Side-chain choices for a nanobody against TusA

The nanobody in this series covers a patch of beta strands and adjoining loops on the sulfurtransferase TusA from Gammaproteobacteria. It is a mixed surface, where isoleucine and leucine side chains lie among acidic residues, threonines and an arginine.

Target sequence: MTSQSDKQLVVEIIDATGLKCPEPVMLLRNALRQVEGGTCLKLLATDPSTVRDVPTMCRFMHHQLVSQKEADGRYEFVVSARTLSPQD

Starting nanobody: QWQLVESGGGLVQAGGSLRLSCTASGRTLSDEGTGWYRQTAGNEREWVAFISPEGYTWYADSVKGRFTISRDNAKNTVYLQMNSLKPEDTAVYYCARLNGPFIYTGRGAYWGQGTPVTVSS

In silico complex, binder last:
Amino acid sequence: MTSQSDKQLVVEIIDATGLKCPEPVMLLRNALRQVEGGTCLKLLATDPSTVRDVPTMCRFMHHQLVSQKEADGRYEFVVSARTLSPQD
Amino acid sequence: QWQLVESGGGLVQAGGSLRLSCTASGRTLSDEGTGWYRQTAGNEREWVAFISPEGYTWYADSVKGRFTISRDNAKNTVYLQMNSLKPEDTAVYYCARLNGPFIYTGRGAYWGQGTPVTVSS
């Protein structure tokens, strides 16, 4: 059961396997702009550049990197879309 | 025109196995990702397994270690081998050829008509 292990609700899994820089990060960035703040998306990637690029994009765009896993040349990222503050 | 046909569903005892098949005619499956999904009455369709054009496989946590997705390009067929079946696996299983990167929702996909699986206790 995936819902218990994903306590922040993941609403979409994005396949970026086989894609190379910058495509995986651009797919994730674009998808995050289309969802409400706090929404979680999961990215699946095979390009090792994503190990640096996804956290960097999250810091720059103020998204929350919820989890990051890597094994056997596969990378998984769960990212929560930023919540815009009314005072900003 | 082109078609996506599932087969292999049926009634099976808990602990048993089934292999589902999804065969395309008129279009190559390996050019895009292929997914298996399942649906019970009154619920939304749930993603089960995915195979990428490059052959990478991914599974929902509820089926990891029990289900295996595979592809035979010569037969233009994707399989779902389901082992150690539980009553909770009872559902209509759908094969989908994806049109884009969205695995969980399968939005924009071309869907088969489904094959029912019943797992009795």

Residues are numbered sequentially along each chain, not by an antibody scheme. All structures and changes in binding are computed from predicted interfaces rather than measured.

At the start, the binder's CDR3 runs along the target strand from Glu12 to Asp15, while CDR2 lies over target Asp15, Thr17, Leu44, Thr46, Arg74 and Glu76. Each round makes one substitution in the incumbent, the best binder so far.

Round 1. What does W58F, a smaller aromatic ring in CDR2, do to binding?

Prediction: Computed binding is about level, so the starting design remains the incumbent. Trp58 rests against target Thr17, Leu44, Arg74 and Glu76, whereas Phe58 reaches only Thr17 and Leu44. The extra reach of tryptophan seems to bring little net benefit.

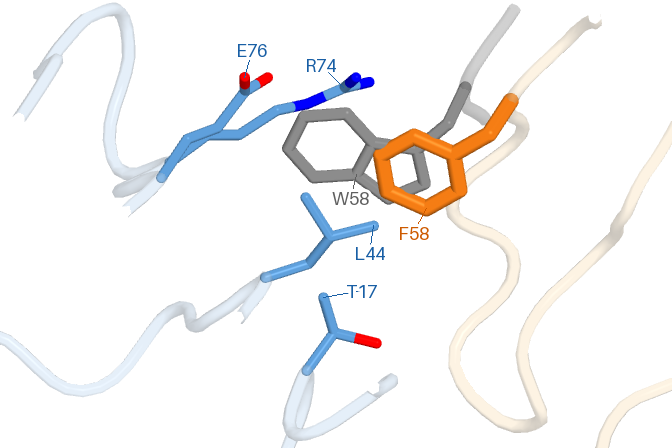
W58F, with the old side chain in gray, the new one in orange, and target Thr17, Leu44, Arg74 and Glu76 in blue. These views use one predicted model apiece and draw its polar contacts as dashes; only those that persist from model to model count as bonds in the text.

Round 2. How does I103R, which puts a positive charge in CDR3, fare?

Prediction: The variant is a poorer predicted binder and is set aside. Ile103 makes backbone hydrogen bonds to target Glu12 and Ile13 and lies against Ile13 and Asp15. The arginine variant cannot be placed reliably, so its contacts are unknown. A long, charged side chain may fit badly where a compact hydrophobic one meets the strand.

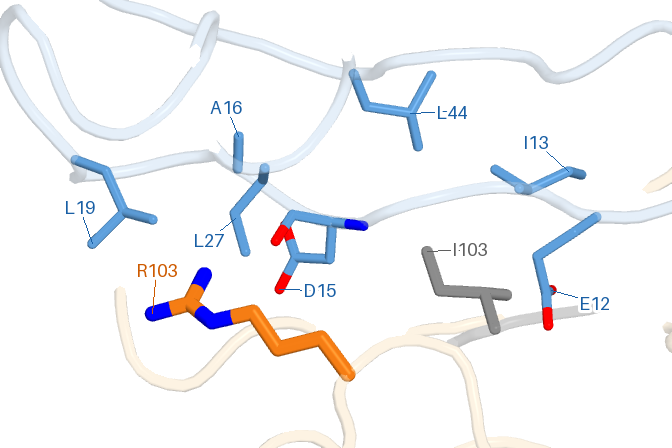
I103R, laid onto the incumbent's pose, near target Glu12, Ile13, Asp15 and Leu44.

Round 3. What follows when P101N trades a CDR3 proline for a small amide?

Prediction: Predicted binding is essentially unchanged, and Pro101 stays. Asn101 preserves the backbone pairing with target Asp15, adds a hydrogen bond to that residue's backbone, and touches target Leu27 instead of Ile14. Binder Glu54 also meets target Gly18. The gains and losses may cancel.

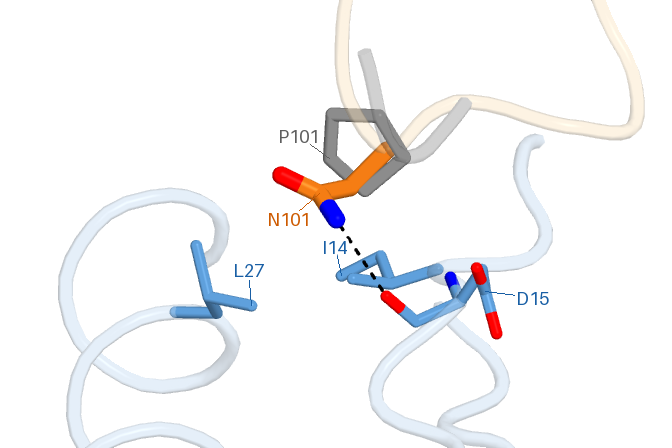
P101N beside target Ile14, Asp15 and Leu27.

Round 4. How does W58Y, a tyrosine in CDR2, compare with the incumbent?

Prediction: It comes out ahead in the prediction and becomes the incumbent. Tyr58 keeps tryptophan's contact with target Leu44 and Glu76, exchanges Thr17 and Arg74 for Lys42, and hydrogen bonds to Lys42 and Glu76. Since phenylalanine makes no clear difference, the hydroxyl is the likely source of the gain.

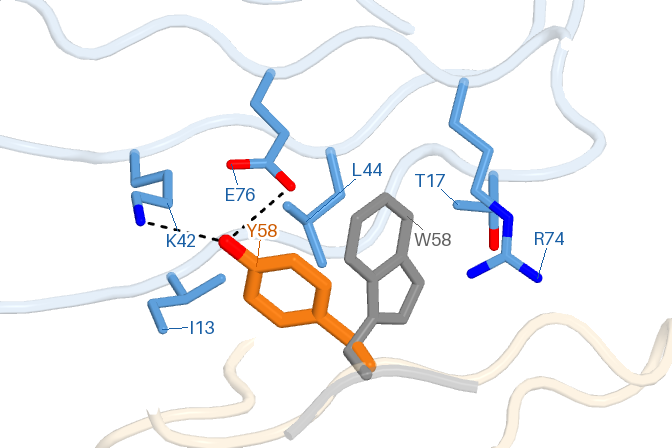
W58Y among target Thr17, Lys42, Leu44, Arg74 and Glu76.

Round 5. What happens when P101H brings an imidazole ring into CDR3?

Prediction: Computed binding goes down, and proline is kept. His101 retains the backbone pairing with target Asp15, adds a bond to its backbone, and moves from target Ile14 to Leu27. Asparagine does the same without penalty, so these contacts do not explain the decline. The bulkier ring may be harder to accommodate.

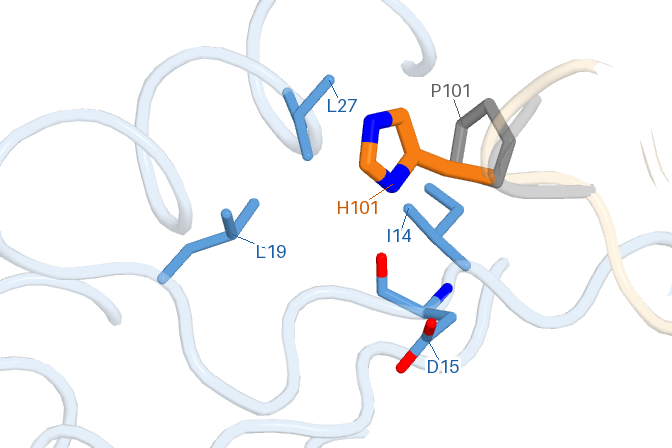
P101H with target Ile14, Asp15, Leu19 and Leu27.

Round 6. Where does Y56G, which removes a CDR2 side chain, leave the design?

Prediction: Predicted binding is weaker, so the incumbent stands. Tyr56 covers target Thr17 and Thr46, while Gly56 only grazes Arg74. Elsewhere, binder Tyr58 gains target Arg74 and binder Ile103 gains target Leu44, but binder Phe102 loses target Ile14. Lost packing and a more flexible loop could both contribute.

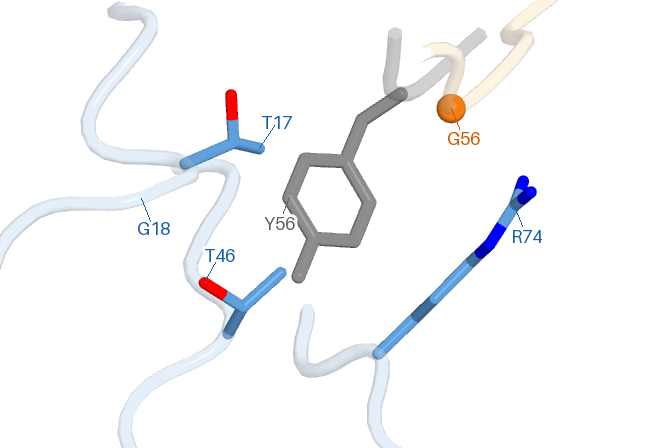
Y56G near target Thr17, Gly18, Thr46 and Arg74.

Round 7. What is the effect of Y104R, an aromatic ring exchanged for a positive charge in CDR3?

Prediction: The substitution is predicted to improve binding and joins W58Y in the incumbent. Like tyrosine, Arg104 lies along target Val11 and Glu12 and bonds to Glu12 through its backbone. It gives up target Ile13 in this model but hydrogen bonds to the backbone of Val10. That bond may account for the gain, perhaps helped by a positive charge near an acidic strand.

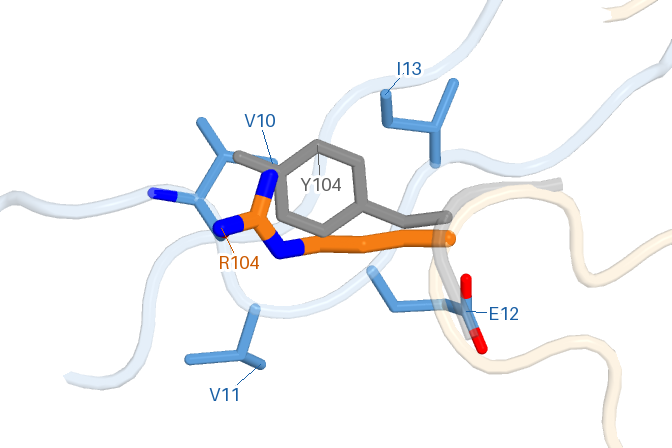
Y104R alongside target Val10, Val11, Glu12 and Ile13.

Round 8. With Arg104 in place, what does Y58W do by restoring tryptophan?

Prediction: The variant comes out behind in the prediction, and Tyr58 stays. In the current model, Tyr58 touches only target Thr17 and Leu44, without the hydrogen bonds of round 4, which makes those bonds an uncertain explanation. Trp58 adds target Arg74 and Glu76, and binder Arg104 settles against target Val10. Tyrosine is preferred in both backgrounds, though the contacts here do not show why.

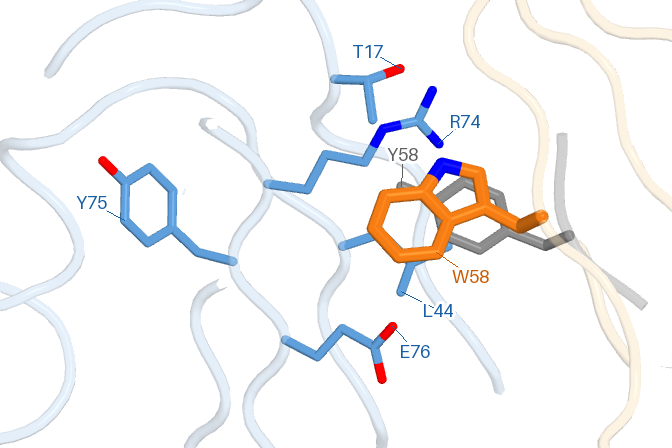
Y58W among target Thr17, Leu44, Arg74 and Glu76.

Round 9. How does Y56E, an acidic side chain in CDR2, affect the interface?

Prediction: Computed binding goes down sharply, and the variant is dropped. The incumbent's Tyr56 contacts target Thr17, Thr46 and Arg74. Glu56 forms a salt bridge with Arg74 but leaves both threonines. An exposed charge pair apparently cannot replace that packing.

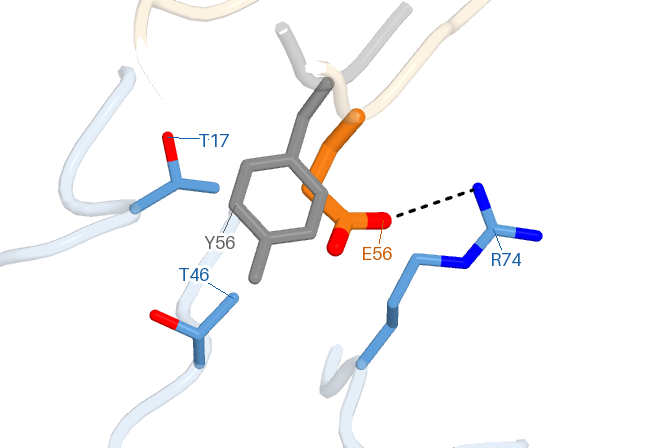
Y56E beside target Thr17, Thr46 and Arg74.

Round 10. What comes of S52L, a larger and more hydrophobic residue in CDR2?

Prediction: This is a far poorer predicted binder, so Ser52 remains. Serine only brushes target Asp15 and Thr17, and leucine is similarly marginal against these and Arg74. The neighbours change more: binder Phe50 loses target Asp15, and binder Tyr56 loses target Thr17 and Thr46, although binder Glu54 gains a salt bridge to target Arg74. The added bulk probably displaces the surrounding loop.

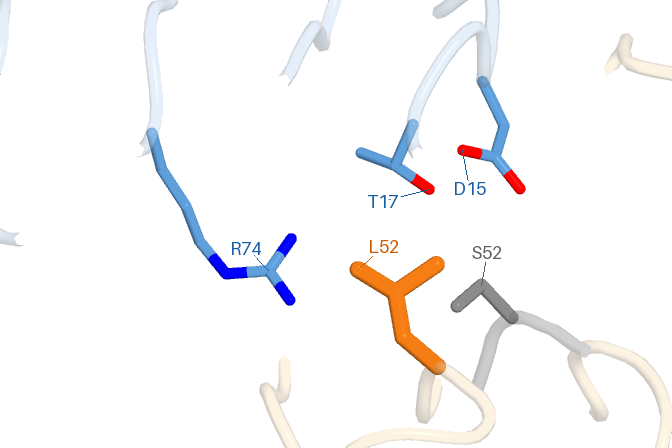
S52L near target Asp15, Thr17 and Arg74.

Round 11. What does F50L, an aliphatic replacement for a CDR2 ring, change?

Prediction: Predicted binding is much weaker, and Phe50 is retained. The ring sits against target Asp15, which Leu50 hardly reaches. Hydrophobic character alone seems insufficient without the ring's length and flat shape.

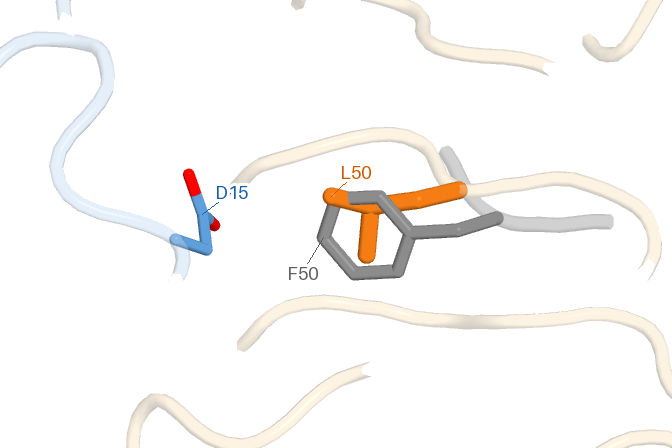
F50L opposite target Asp15.

Round 12. How does the design respond to P101E, a negative charge in CDR3?

Prediction: It falls far behind in the prediction, leaving the incumbent in place. Pro101 now rests on target Ile14 and Leu27 and pairs with the Asp15 backbone. Glu101 loses that bond and merely skims target Ile13, Ile14, Leu27 and Gln34, while binder Thr105 loses its packing against target Glu12. A carboxylate is probably unwelcome in a hydrophobic spot flanked by acidic residues.

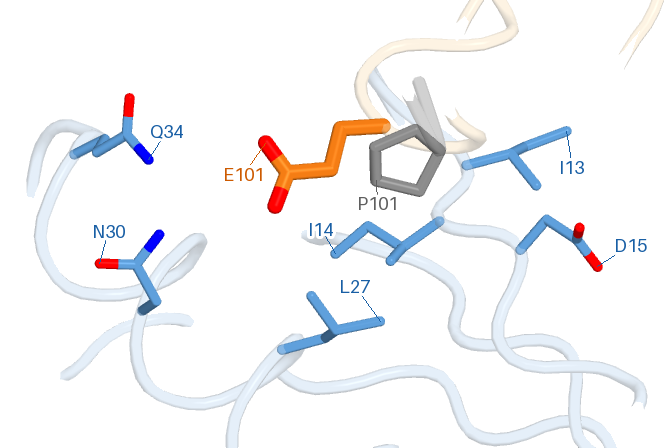
P101E with target Ile13, Ile14, Asp15, Leu27 and Gln34.

Round 13. What happens with S52I, a beta-branched side chain in CDR2?

Prediction: The substitution is predicted to impair binding severely and is not kept. Ser52 sits at the fringe of target Asp15 and Thr17, and the Ile52 variant yields no dependable pose for comparison. Taken with leucine, the result suggests too little room for a bulky hydrophobic residue.

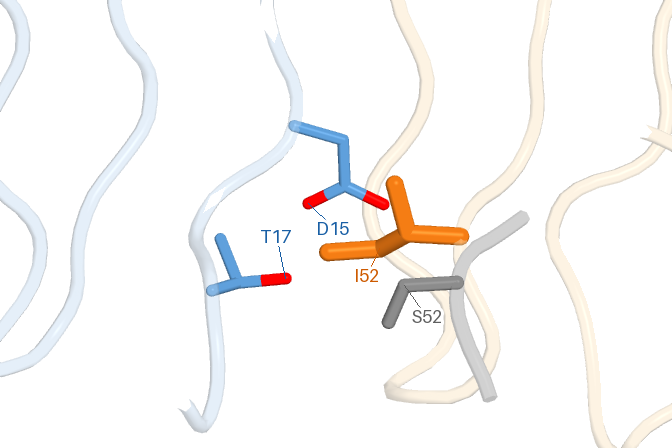
S52I near target Asp15 and Thr17.

Round 14. What does R104G do by reducing this CDR3 position to its backbone?

Prediction: Computed binding goes down, so Arg104 stays. Gly104 keeps the backbone bond to target Glu12 but loses the bond to Val10 and the packing along Val11 and Glu12. Binder Ile103 also loses its backbone bond to target Glu12. A long side chain here may both grip the target and steady its neighbour.

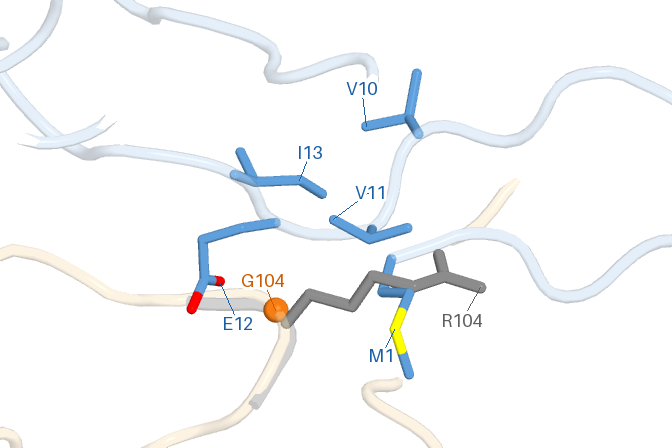
R104G alongside target Val10, Val11, Glu12 and Ile13.

Round 15. How does P101Y, a large aromatic residue in CDR3, compare?

Prediction: Predicted binding is far weaker, and proline is retained. Tyr101 maintains the backbone bond with target Asp15 and the contact with Leu27 but loses Ile14. Asparagine loses Ile14 too, so that alone hardly explains so large a drop. The trend from asparagine through histidine to tyrosine suggests a size limit.

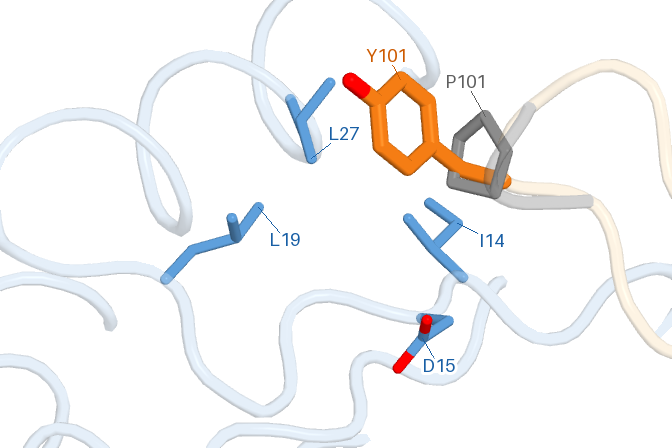
P101Y beside target Ile14, Asp15, Leu19 and Leu27.

Round 16. What results from Y56L, an aliphatic replacement for the CDR2 tyrosine at this position?

Prediction: The variant is a better predicted binder and becomes the incumbent, with Tyr58 and Arg104 carried along. Leu56 holds target Thr17 and Arg74 while releasing Thr46. Binder Tyr58 gains target Arg74 and binder Phe102 loses target Ile14, but both shifts also accompany glycine. Compact nonpolar packing against target Thr17, which glycine and glutamate lack, seems to suit the site, although the contacts do not settle why leucine beats tyrosine.

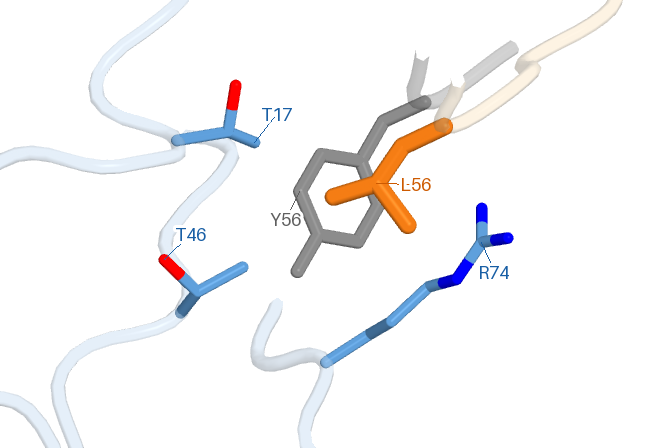
Y56L with target Thr17, Thr46 and Arg74.

Round 17. What is the effect of T105R, which places another arginine near target Glu12?

Prediction: It is predicted to impair binding, and Thr105 stays in CDR3. Threonine nestles against target Glu12 and hydrogen bonds to it through both backbone and side chain. Arg105 makes only glancing contact with target Val11 and Glu12. A short, well-placed hydroxyl appears to matter more here than opposite charge.

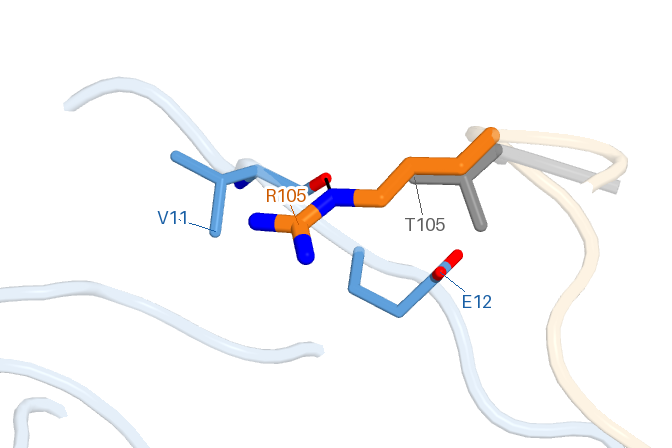
T105R near target Val11 and Glu12.

Round 18. What does E54T do by removing a negative charge from CDR2?

Prediction: Computed binding holds about steady, and the incumbent keeps Glu54. Glutamate scarcely reaches target Thr17 and Gly18, and Thr54 has no persistent contact with the target. The position probably contributes little to the interface.

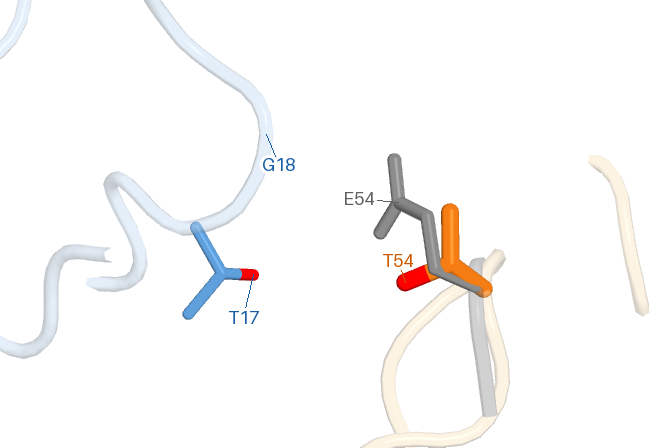
E54T near target Thr17 and Gly18.

The best design overall is the round 16 variant, Y56L/W58Y/Y104R. Its predicted binding is far stronger than that of the starting nanobody, and its interface is modelled with confidence.

Final nanobody: QWQLVESGGGLVQAGGSLRLSCTASGRTLSDEGTGWYRQTAGNEREWVAFISPEGLTYYADSVKGRFTISRDNAKNTVYLQMNSLKPEDTAVYYCARLNGPFIRTGRGAYWGQGTPVTVSS

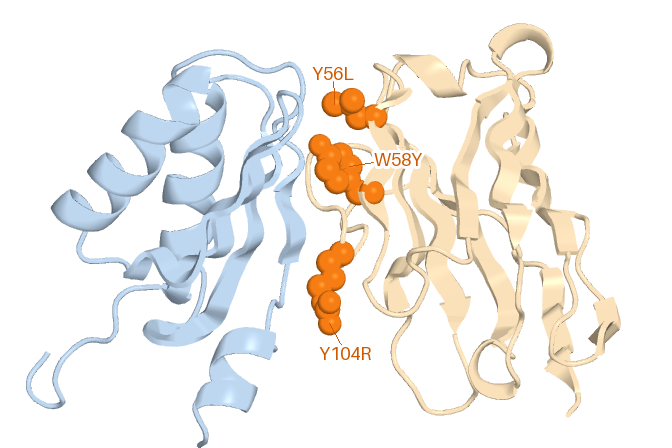
The whole final complex, with TusA in pale blue, the nanobody in pale orange and the Y56L/W58Y/Y104R side chains as orange spheres.

Against this face of TusA, the predictions favor a CDR3 whose backbone hydrogen bonds along the target strand from Glu12 to Asp15. Its preferred side chains are a compact Pro101 against target Ile14 and Leu27, with asparagine tolerated, a hydrophobic Ile103 over target Ile13, a long Arg104 reaching the backbone of target Val10, and Thr105 offering its hydroxyl to target Glu12. Binder Phe102 and framework Trp47 also touch the strand, but their requirements are untested.

In CDR2, the predictions favor an aromatic Phe50 against target Asp15, a small Ser52, a nonpolar Leu56 against target Thr17 and Arg74, and Tyr58 over target Thr17, Leu44 and Arg74, with the backbone of binder Thr57 bonded to that same arginine. They disfavor bulk at binder positions 52 and 101, leucine at 50, glycine at 56 or 104, glutamate at 56 or 101, and arginine at 103 or 105. The one added charge that improves predicted binding preserves the backbone bond and most of the packing at its position, so an opposite charge nearby is not enough reason to give up a close fit.